# Substitutions in a minibinder against a PqqD family protein

The site on this PqqD family protein from Enterocloster aldenensis mixes nonpolar side chains with exposed carboxylates on a largely helical surface. A binder must cover the former while accommodating the charge of the latter. The starting design was a 93-residue minibinder.

Target sequence: MCDILEKERAEGKAEGKAEGMAEGIAAFILDNLEEHKTEEQILAKLVKRFSLSREEAGKYLAEYVPKD

Starting design: SLSSSKLKFSKKFLKALVKRAVRKARRQGIKSVKEFAEKVRERQIKMSERMGGDPVFNSIMDNIIDIILRSESIDEAKEKALAYIEEVYAANA

The predicted pose of the binder on its target:
Amino acid sequence: MCDILEKERAEGKAEGKAEGMAEGIAAFILDNLEEHKTEEQILAKLVKRFSLSREEAGKYLAEYVPKD
Amino acid sequence: SLSSSKLKFSKKFLKALVKRAVRKARRQGIKSVKEFAEKVRERQIKMSERMGGDPVFNSIMDNIIDIILRSESIDEAKEKALAYIEEVYAANA
Repeated sequence: MCDILEKERAEGKAEGKAEGMAEGIAAFILDNLEEHKTEEQILAKLVKRFSLSREEAGKYLAEYVPKD
Repeated sequence: SLSSSKLKFSKKFLKALVKRAVRKARRQGIKSVKEFAEKVRERQIKMSERMGGDPVFNSIMDNIIDIILRSESIDEAKEKALAYIEEVYAANA
């Protein structure tokens, strides 16, 4: 009974994995920007939460952080 | 008219902002374009504060909100908003 629901959740999660990861990173950055986190704070969180290198996290930040 | 070289923010940034707002609206069970527009305005205000009240960002977001309010559904609003963002960055005037 519970296993069928858990399987459906896992399958939905797996189906969106590749597209969802990039969108998840972008959404995470946007949410933190709205909460007034600094770029360094966001970078550290990206590395930890998404298992990114600092270089990878920096590339994502450069795409989404507004310029001065 | 707007040029991409004058913008403080990328096409990816604007598209991500729209997509995030849609996902949040869907999770909250929001189906009204009026209520969706209100949620987009809330995100606009927070992000605008981070940019020092950038008038170009606010103008683009005002246009996106107008598109949302003229749409028949959140799915239609998303598609039209993303298309508008493409047009903004295609223009070099």

Structures and outcomes alike were computed, with each effect inferred by comparing modelled interfaces, and nothing was measured.

Initially, the binder's first helix placed F13 against target L30, Y64 and P66, while its second placed M47 against target L30, L33 and E34. Binder K12, R20 and R43 formed salt bridges. Each trial modified the incumbent, the best design so far, and was compared with it. All substitutions refer to the binder.

## F13N

F13N had a large negative predicted effect. The phenylalanine had rested on target L30, Y64 and P66, and with asparagine the complex could not be modelled confidently. A small polar amide was probably a poor cover for this nonpolar patch.

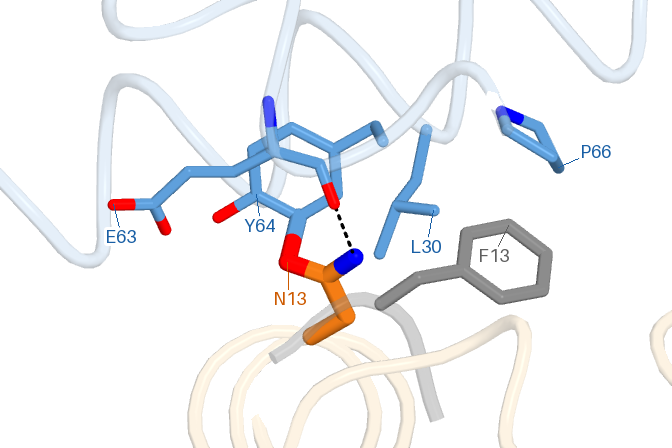
F13N beside target L30, Y64 and P66, with the old side chain gray, the new one orange and target residues blue. These views use one predicted model apiece and draw its polar contacts as dashes; only those that persist from model to model count as bonds in the text.

## F13Y and K46I

For F13Y with K46I, the predicted effect was negative. Tyrosine preserved the ring's contacts, and isoleucine, in the second helix, still lay against target E34. Binder M47 reached target P66, but R43 lost its salt bridge to target D31. Either the added hydroxyl or the removed charge could have been responsible.

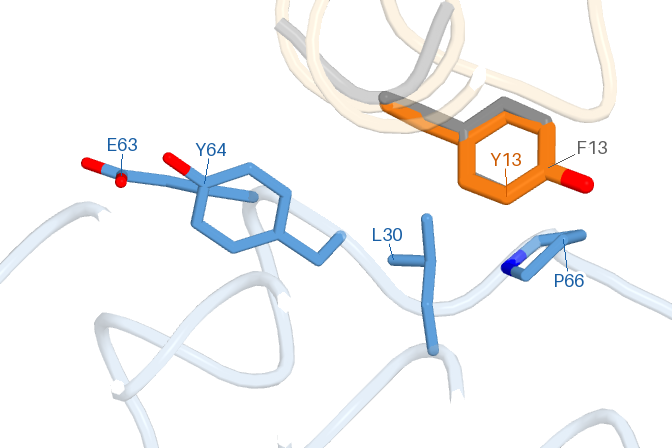
F13Y with target L30, Y64 and P66.

## F13Y and A16Y

Combining F13Y with A16Y was strongly negative in the prediction. No reliable binding arrangement emerged. Binder A16 had sat against target Y64, one helical turn from position 13, so neighbouring tyrosines may have crowded the interface.

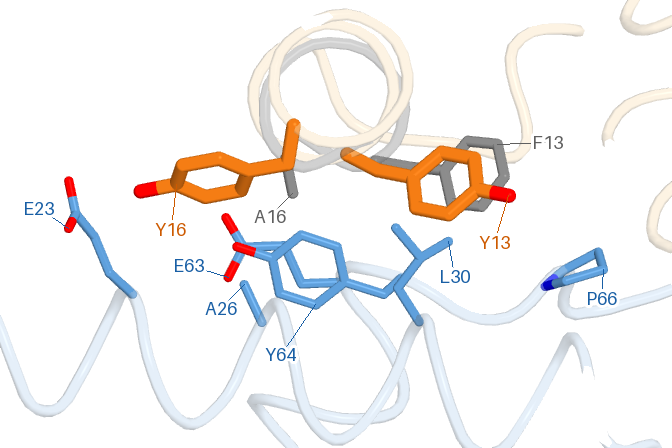
A16Y and F13Y among target A26, L30, Y64 and P66.

## F13M and R43K

F13M and R43K together had a positive predicted effect. Methionine retained target L30 and Y64 but not P66, and lysine preserved the salt bridges to target D31 and E34. Binder M47 lost contact with E34. The flexible methionine may have fitted better, although the substitutions were not separated. This design became the incumbent.

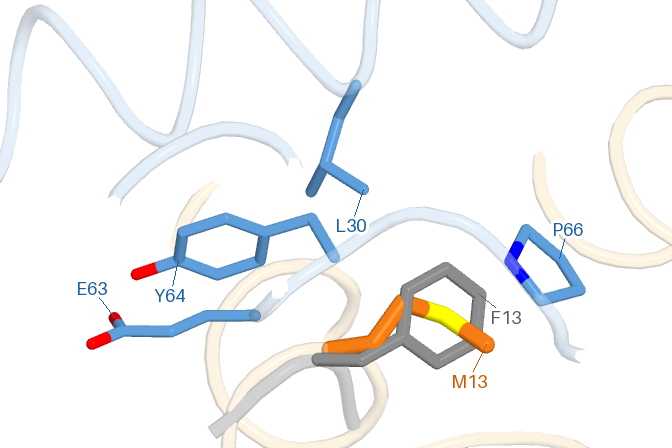
F13M against target L30, Y64 and P66.

## K8Q and K12H

A large negative effect was predicted for K8Q with K12H. In the binder's N-terminal loop, glutamine kept the backbone hydrogen bond to target K67 but lost contact with D68. Histidine, in the first helix, touched target Y64 but gave up the salt bridge to E63. Removing positive charge near these carboxylates was a plausible cause.

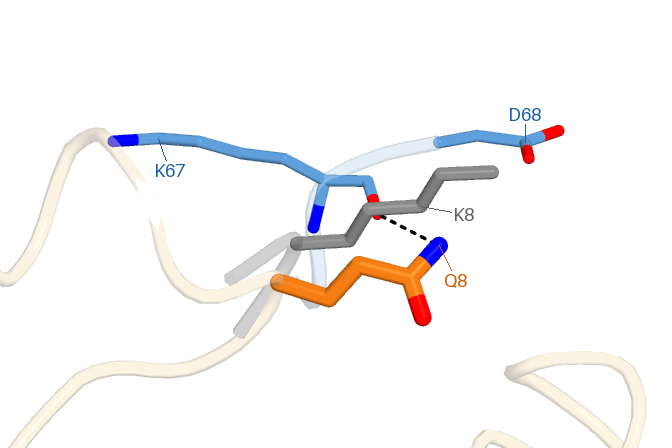
K8Q near target K67 and D68.

## K43N

The predicted effect of K43N was positive. Lysine had paired with target D31 and E34, whereas asparagine only grazed E34. Binder L17 and R20 gained contact with target L30, A16 lost it, and M13 moved from L30 to P66. The short side chain may have let the first helix settle differently, but the contacts did not clearly explain the gain. N43 joined M13 in the incumbent.

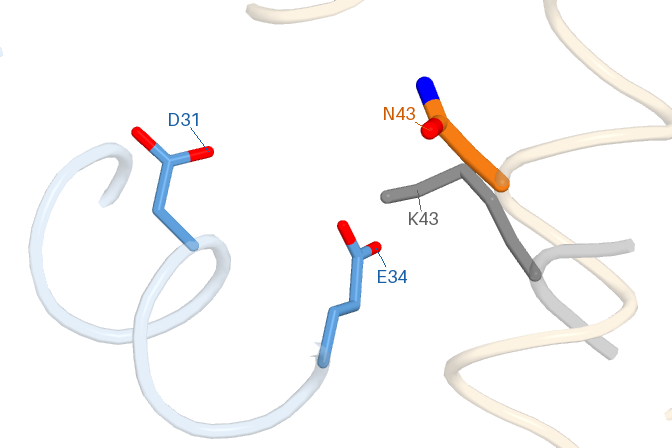
K43N opposite target D31 and E34.

## N43K and R50Q

N43K with R50Q produced a strongly negative predicted effect. Lysine regained a salt bridge to target E34, while binder R20 lost its own. In the second helix, R50 had hydrogen-bonded to the backbone of target L33 and K37. The shorter glutamine kept the L33 bond and bonded to H36, but no longer reached K37. Reversing the previous gain probably contributed, leaving the cost of R50Q uncertain.

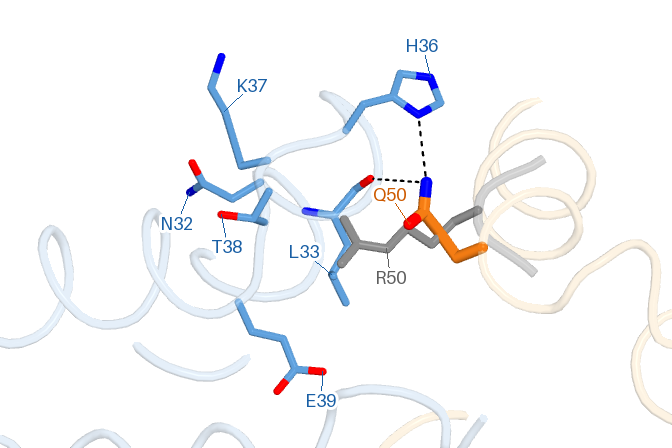
R50Q beside target L33, H36 and K37.

## N43R and M51L

The prediction for N43R with M51L was also strongly negative. Arginine bridged to target D31 and E34, and leucine maintained the contact with target P66. Binder R20 again lost L30 and its E34 salt bridge, suggesting that a long cation at position 43 competed with it. A cost from leucine could not be excluded.

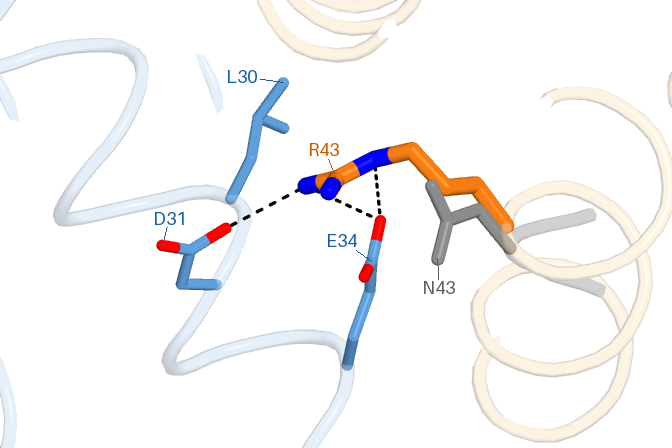
N43R with target L30, D31 and E34.

## M13L and N43L

M13L and N43L gave a large negative predicted effect. L13 still met target Y64 and P66, and L43, like asparagine, scarcely reached E34. Elsewhere, binder R20 lost target A27 and R23 lost its salt bridge to E23, while K24 gained one to E34. The direct contacts offered little explanation.

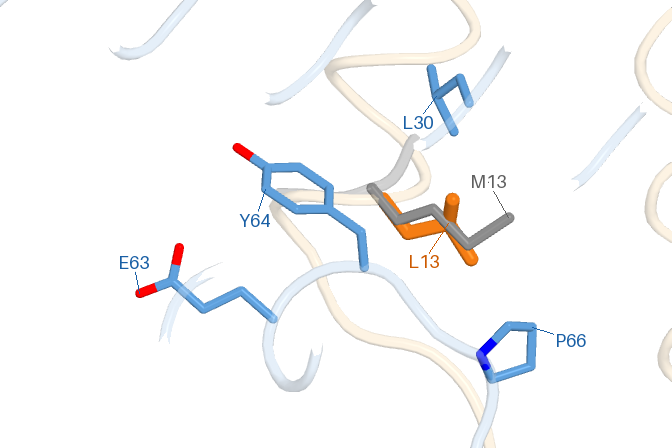
M13L near target L30, Y64 and P66.

## L17A and K19F

With L17A and K19F, both in the first helix, the predicted effect was negative. Alanine largely gave up leucine's contact with target L30, and phenylalanine replaced a salt bridge to target E23 with no stable contact. Binder M47 also lost L30 and E34. Reduced nonpolar cover and lost charge pairing may both have mattered.

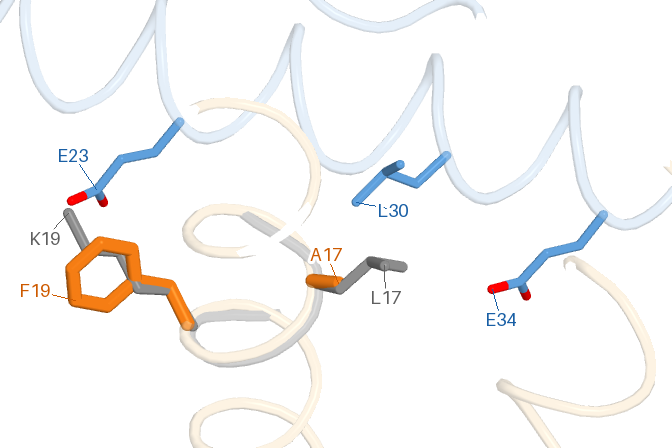
L17A and K19F with target E23, L30 and E34.

## K46I

K46I alone had a negative predicted effect. Isoleucine still touched target E34, but binder M47 lost target L30. Lysine probably suited the acidic surroundings better, even without a salt bridge, so this substitution may also have contributed to the earlier decline alongside F13Y.

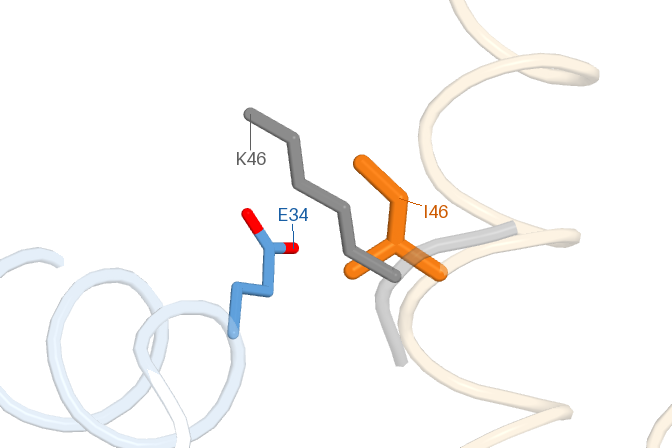
K46I next to target E34.

## K12Y

The predicted effect of K12Y was neutral, and the incumbent remained. Tyrosine lay against target E63 but lost the salt bridge and the Y64 contact, while binder K8 lost target D68. The E63 salt bridge thus appeared dispensable here, weakening the charge explanation for K8Q with K12H.

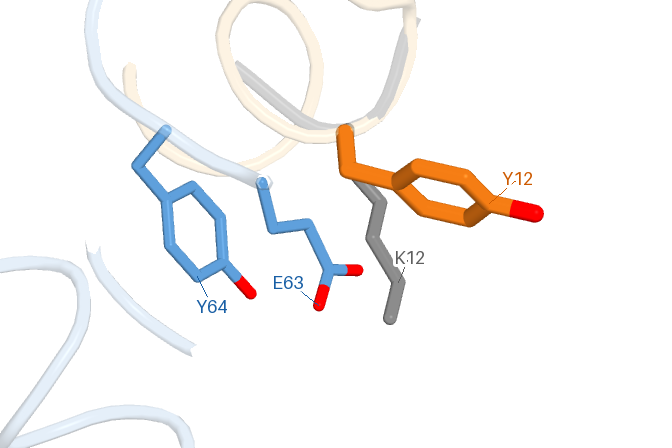
K12Y beside target E63 and Y64.

## R20E

For R20E, the predicted effect was large and negative. Arginine had lain across target A27 and L30 and paired with D31 and E34. Glutamate lost these interactions and put a like charge near D31, while binder M47 lost L30 and E34. Repulsion probably compounded the loss of packing.

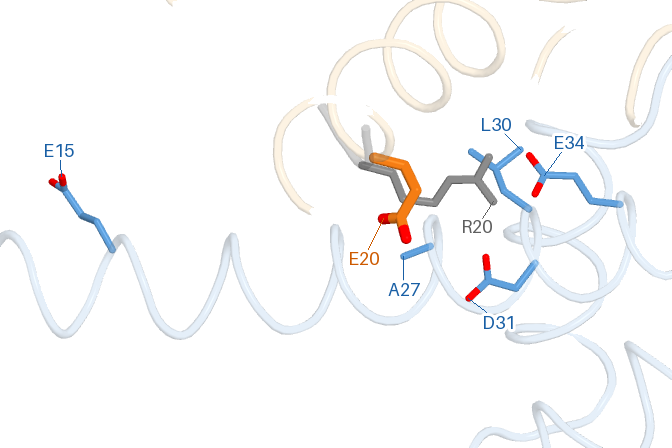
R20E facing target A27, L30, D31 and E34.

## R20E and M51L

R20E with M51L was likewise predicted to be strongly negative. Glutamate sat near both target D31 and E34, and leucine kept target P66. Because R20E alone had caused a large decline, this trial revealed little about M51L.

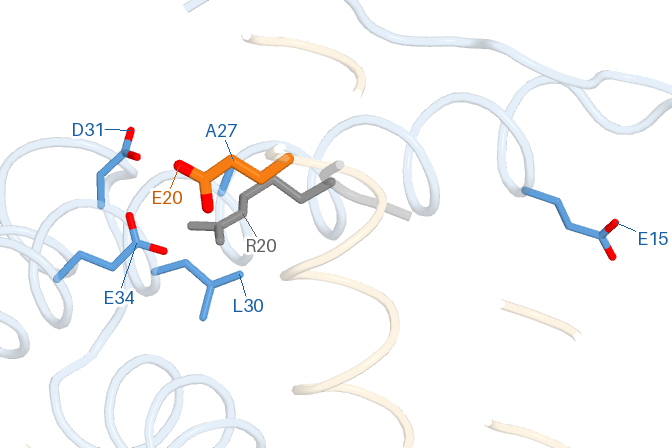
R20E near target L30, D31 and E34.

## R20I and M47K

Pairing R20I with M47K had a large negative predicted effect. The binder could not be placed with confidence. Isoleucine could not supply arginine's salt bridges, and lysine introduced charge where methionine had covered target L30 and L33. Either mismatch might have disrupted the interface.

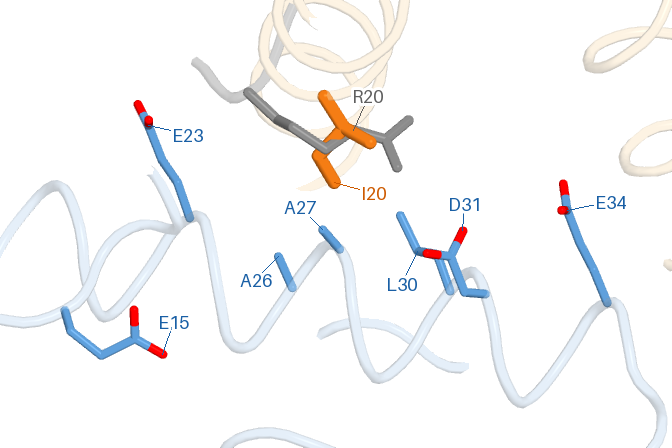
R20I with target A27, L30, D31 and E34.

## K24E

K24E was approximately neutral in the prediction and was not retained. Lysine had formed a salt bridge to target D31, whereas glutamate made no persistent contact. Unlike position 20, this position one turn further along the helix tolerated charge reversal, perhaps because its side chain could turn toward solvent.

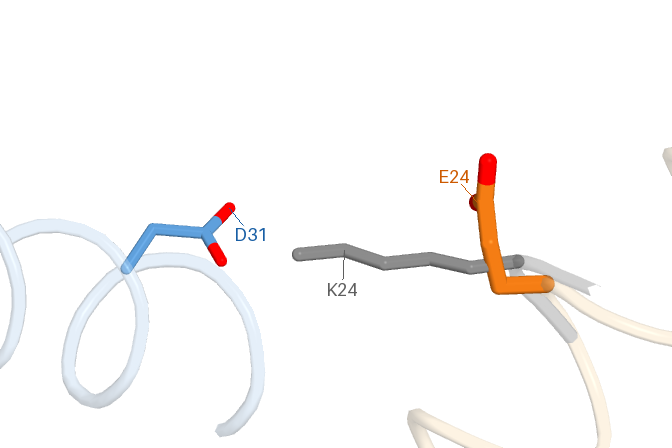
K24E near target D31.

## M47S and E49Q

M47S with E49Q had a strongly negative predicted effect. Serine lost methionine's contacts with target L30 and L33 and only brushed E34. Binder E49 had made just a marginal contact with target H36, so the loss of nonpolar bulk at position 47 was the likelier cause, though it was not isolated.

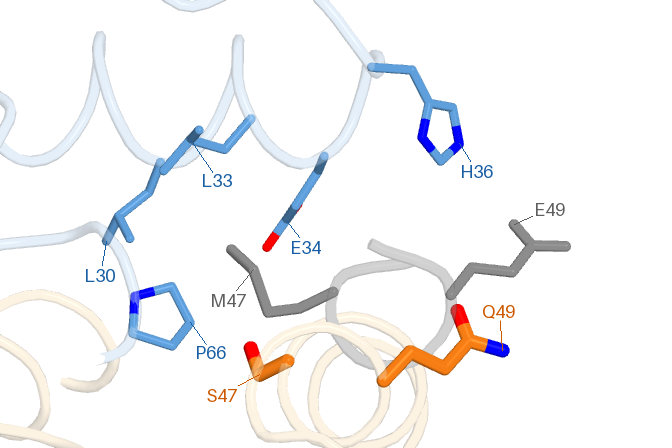
M47S and E49Q with target L30, L33, E34 and H36.

## The final design and what the target favors

The best design was the incumbent established by K43N, differing from the start by F13M and R43N. Its interface was modelled with confidence, and the predicted effect relative to the start was large and positive.

Final design: SLSSSKLKFSKKMLKALVKRAVRKARRQGIKSVKEFAEKVRENQIKMSERMGGDPVFNSIMDNIIDIILRSESIDEAKEKALAYIEEVYAANA

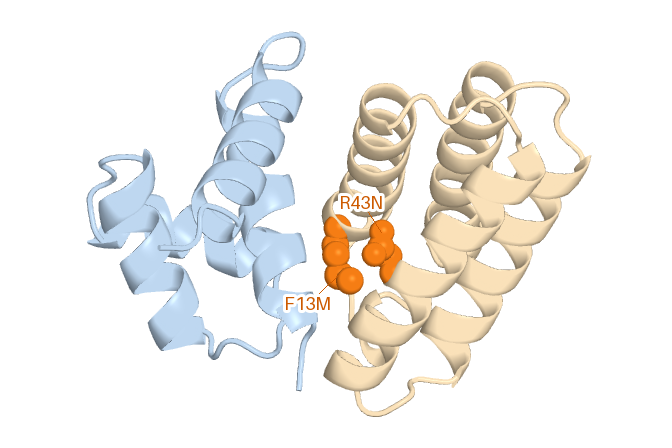
The final complex, with the target pale blue, the binder pale orange and side chains differing from the start as orange spheres.

The predictions favored nonpolar cover of target L30, L33, Y64 and P66, supplied by binder M13, L17, M47 and M51, with a small residue at position 16. They also favored R20, whose long side chain combined packing on target A27 and L30 with salt bridges to D31 and E34. Lysine was preferred over isoleucine at position 46, and asparagine over lysine at position 43. Paired substitutions gave weaker support for keeping K8, K19 and the backbone-binding R50.

The predictions disfavored a small polar residue at position 13, an acid at position 20 and, less certainly, a polar or charged residue at position 47. Salt bridges were not equally valuable: those from positions 12 and 24 could each be lost with little predicted effect, and the model favored a position 43 that formed none.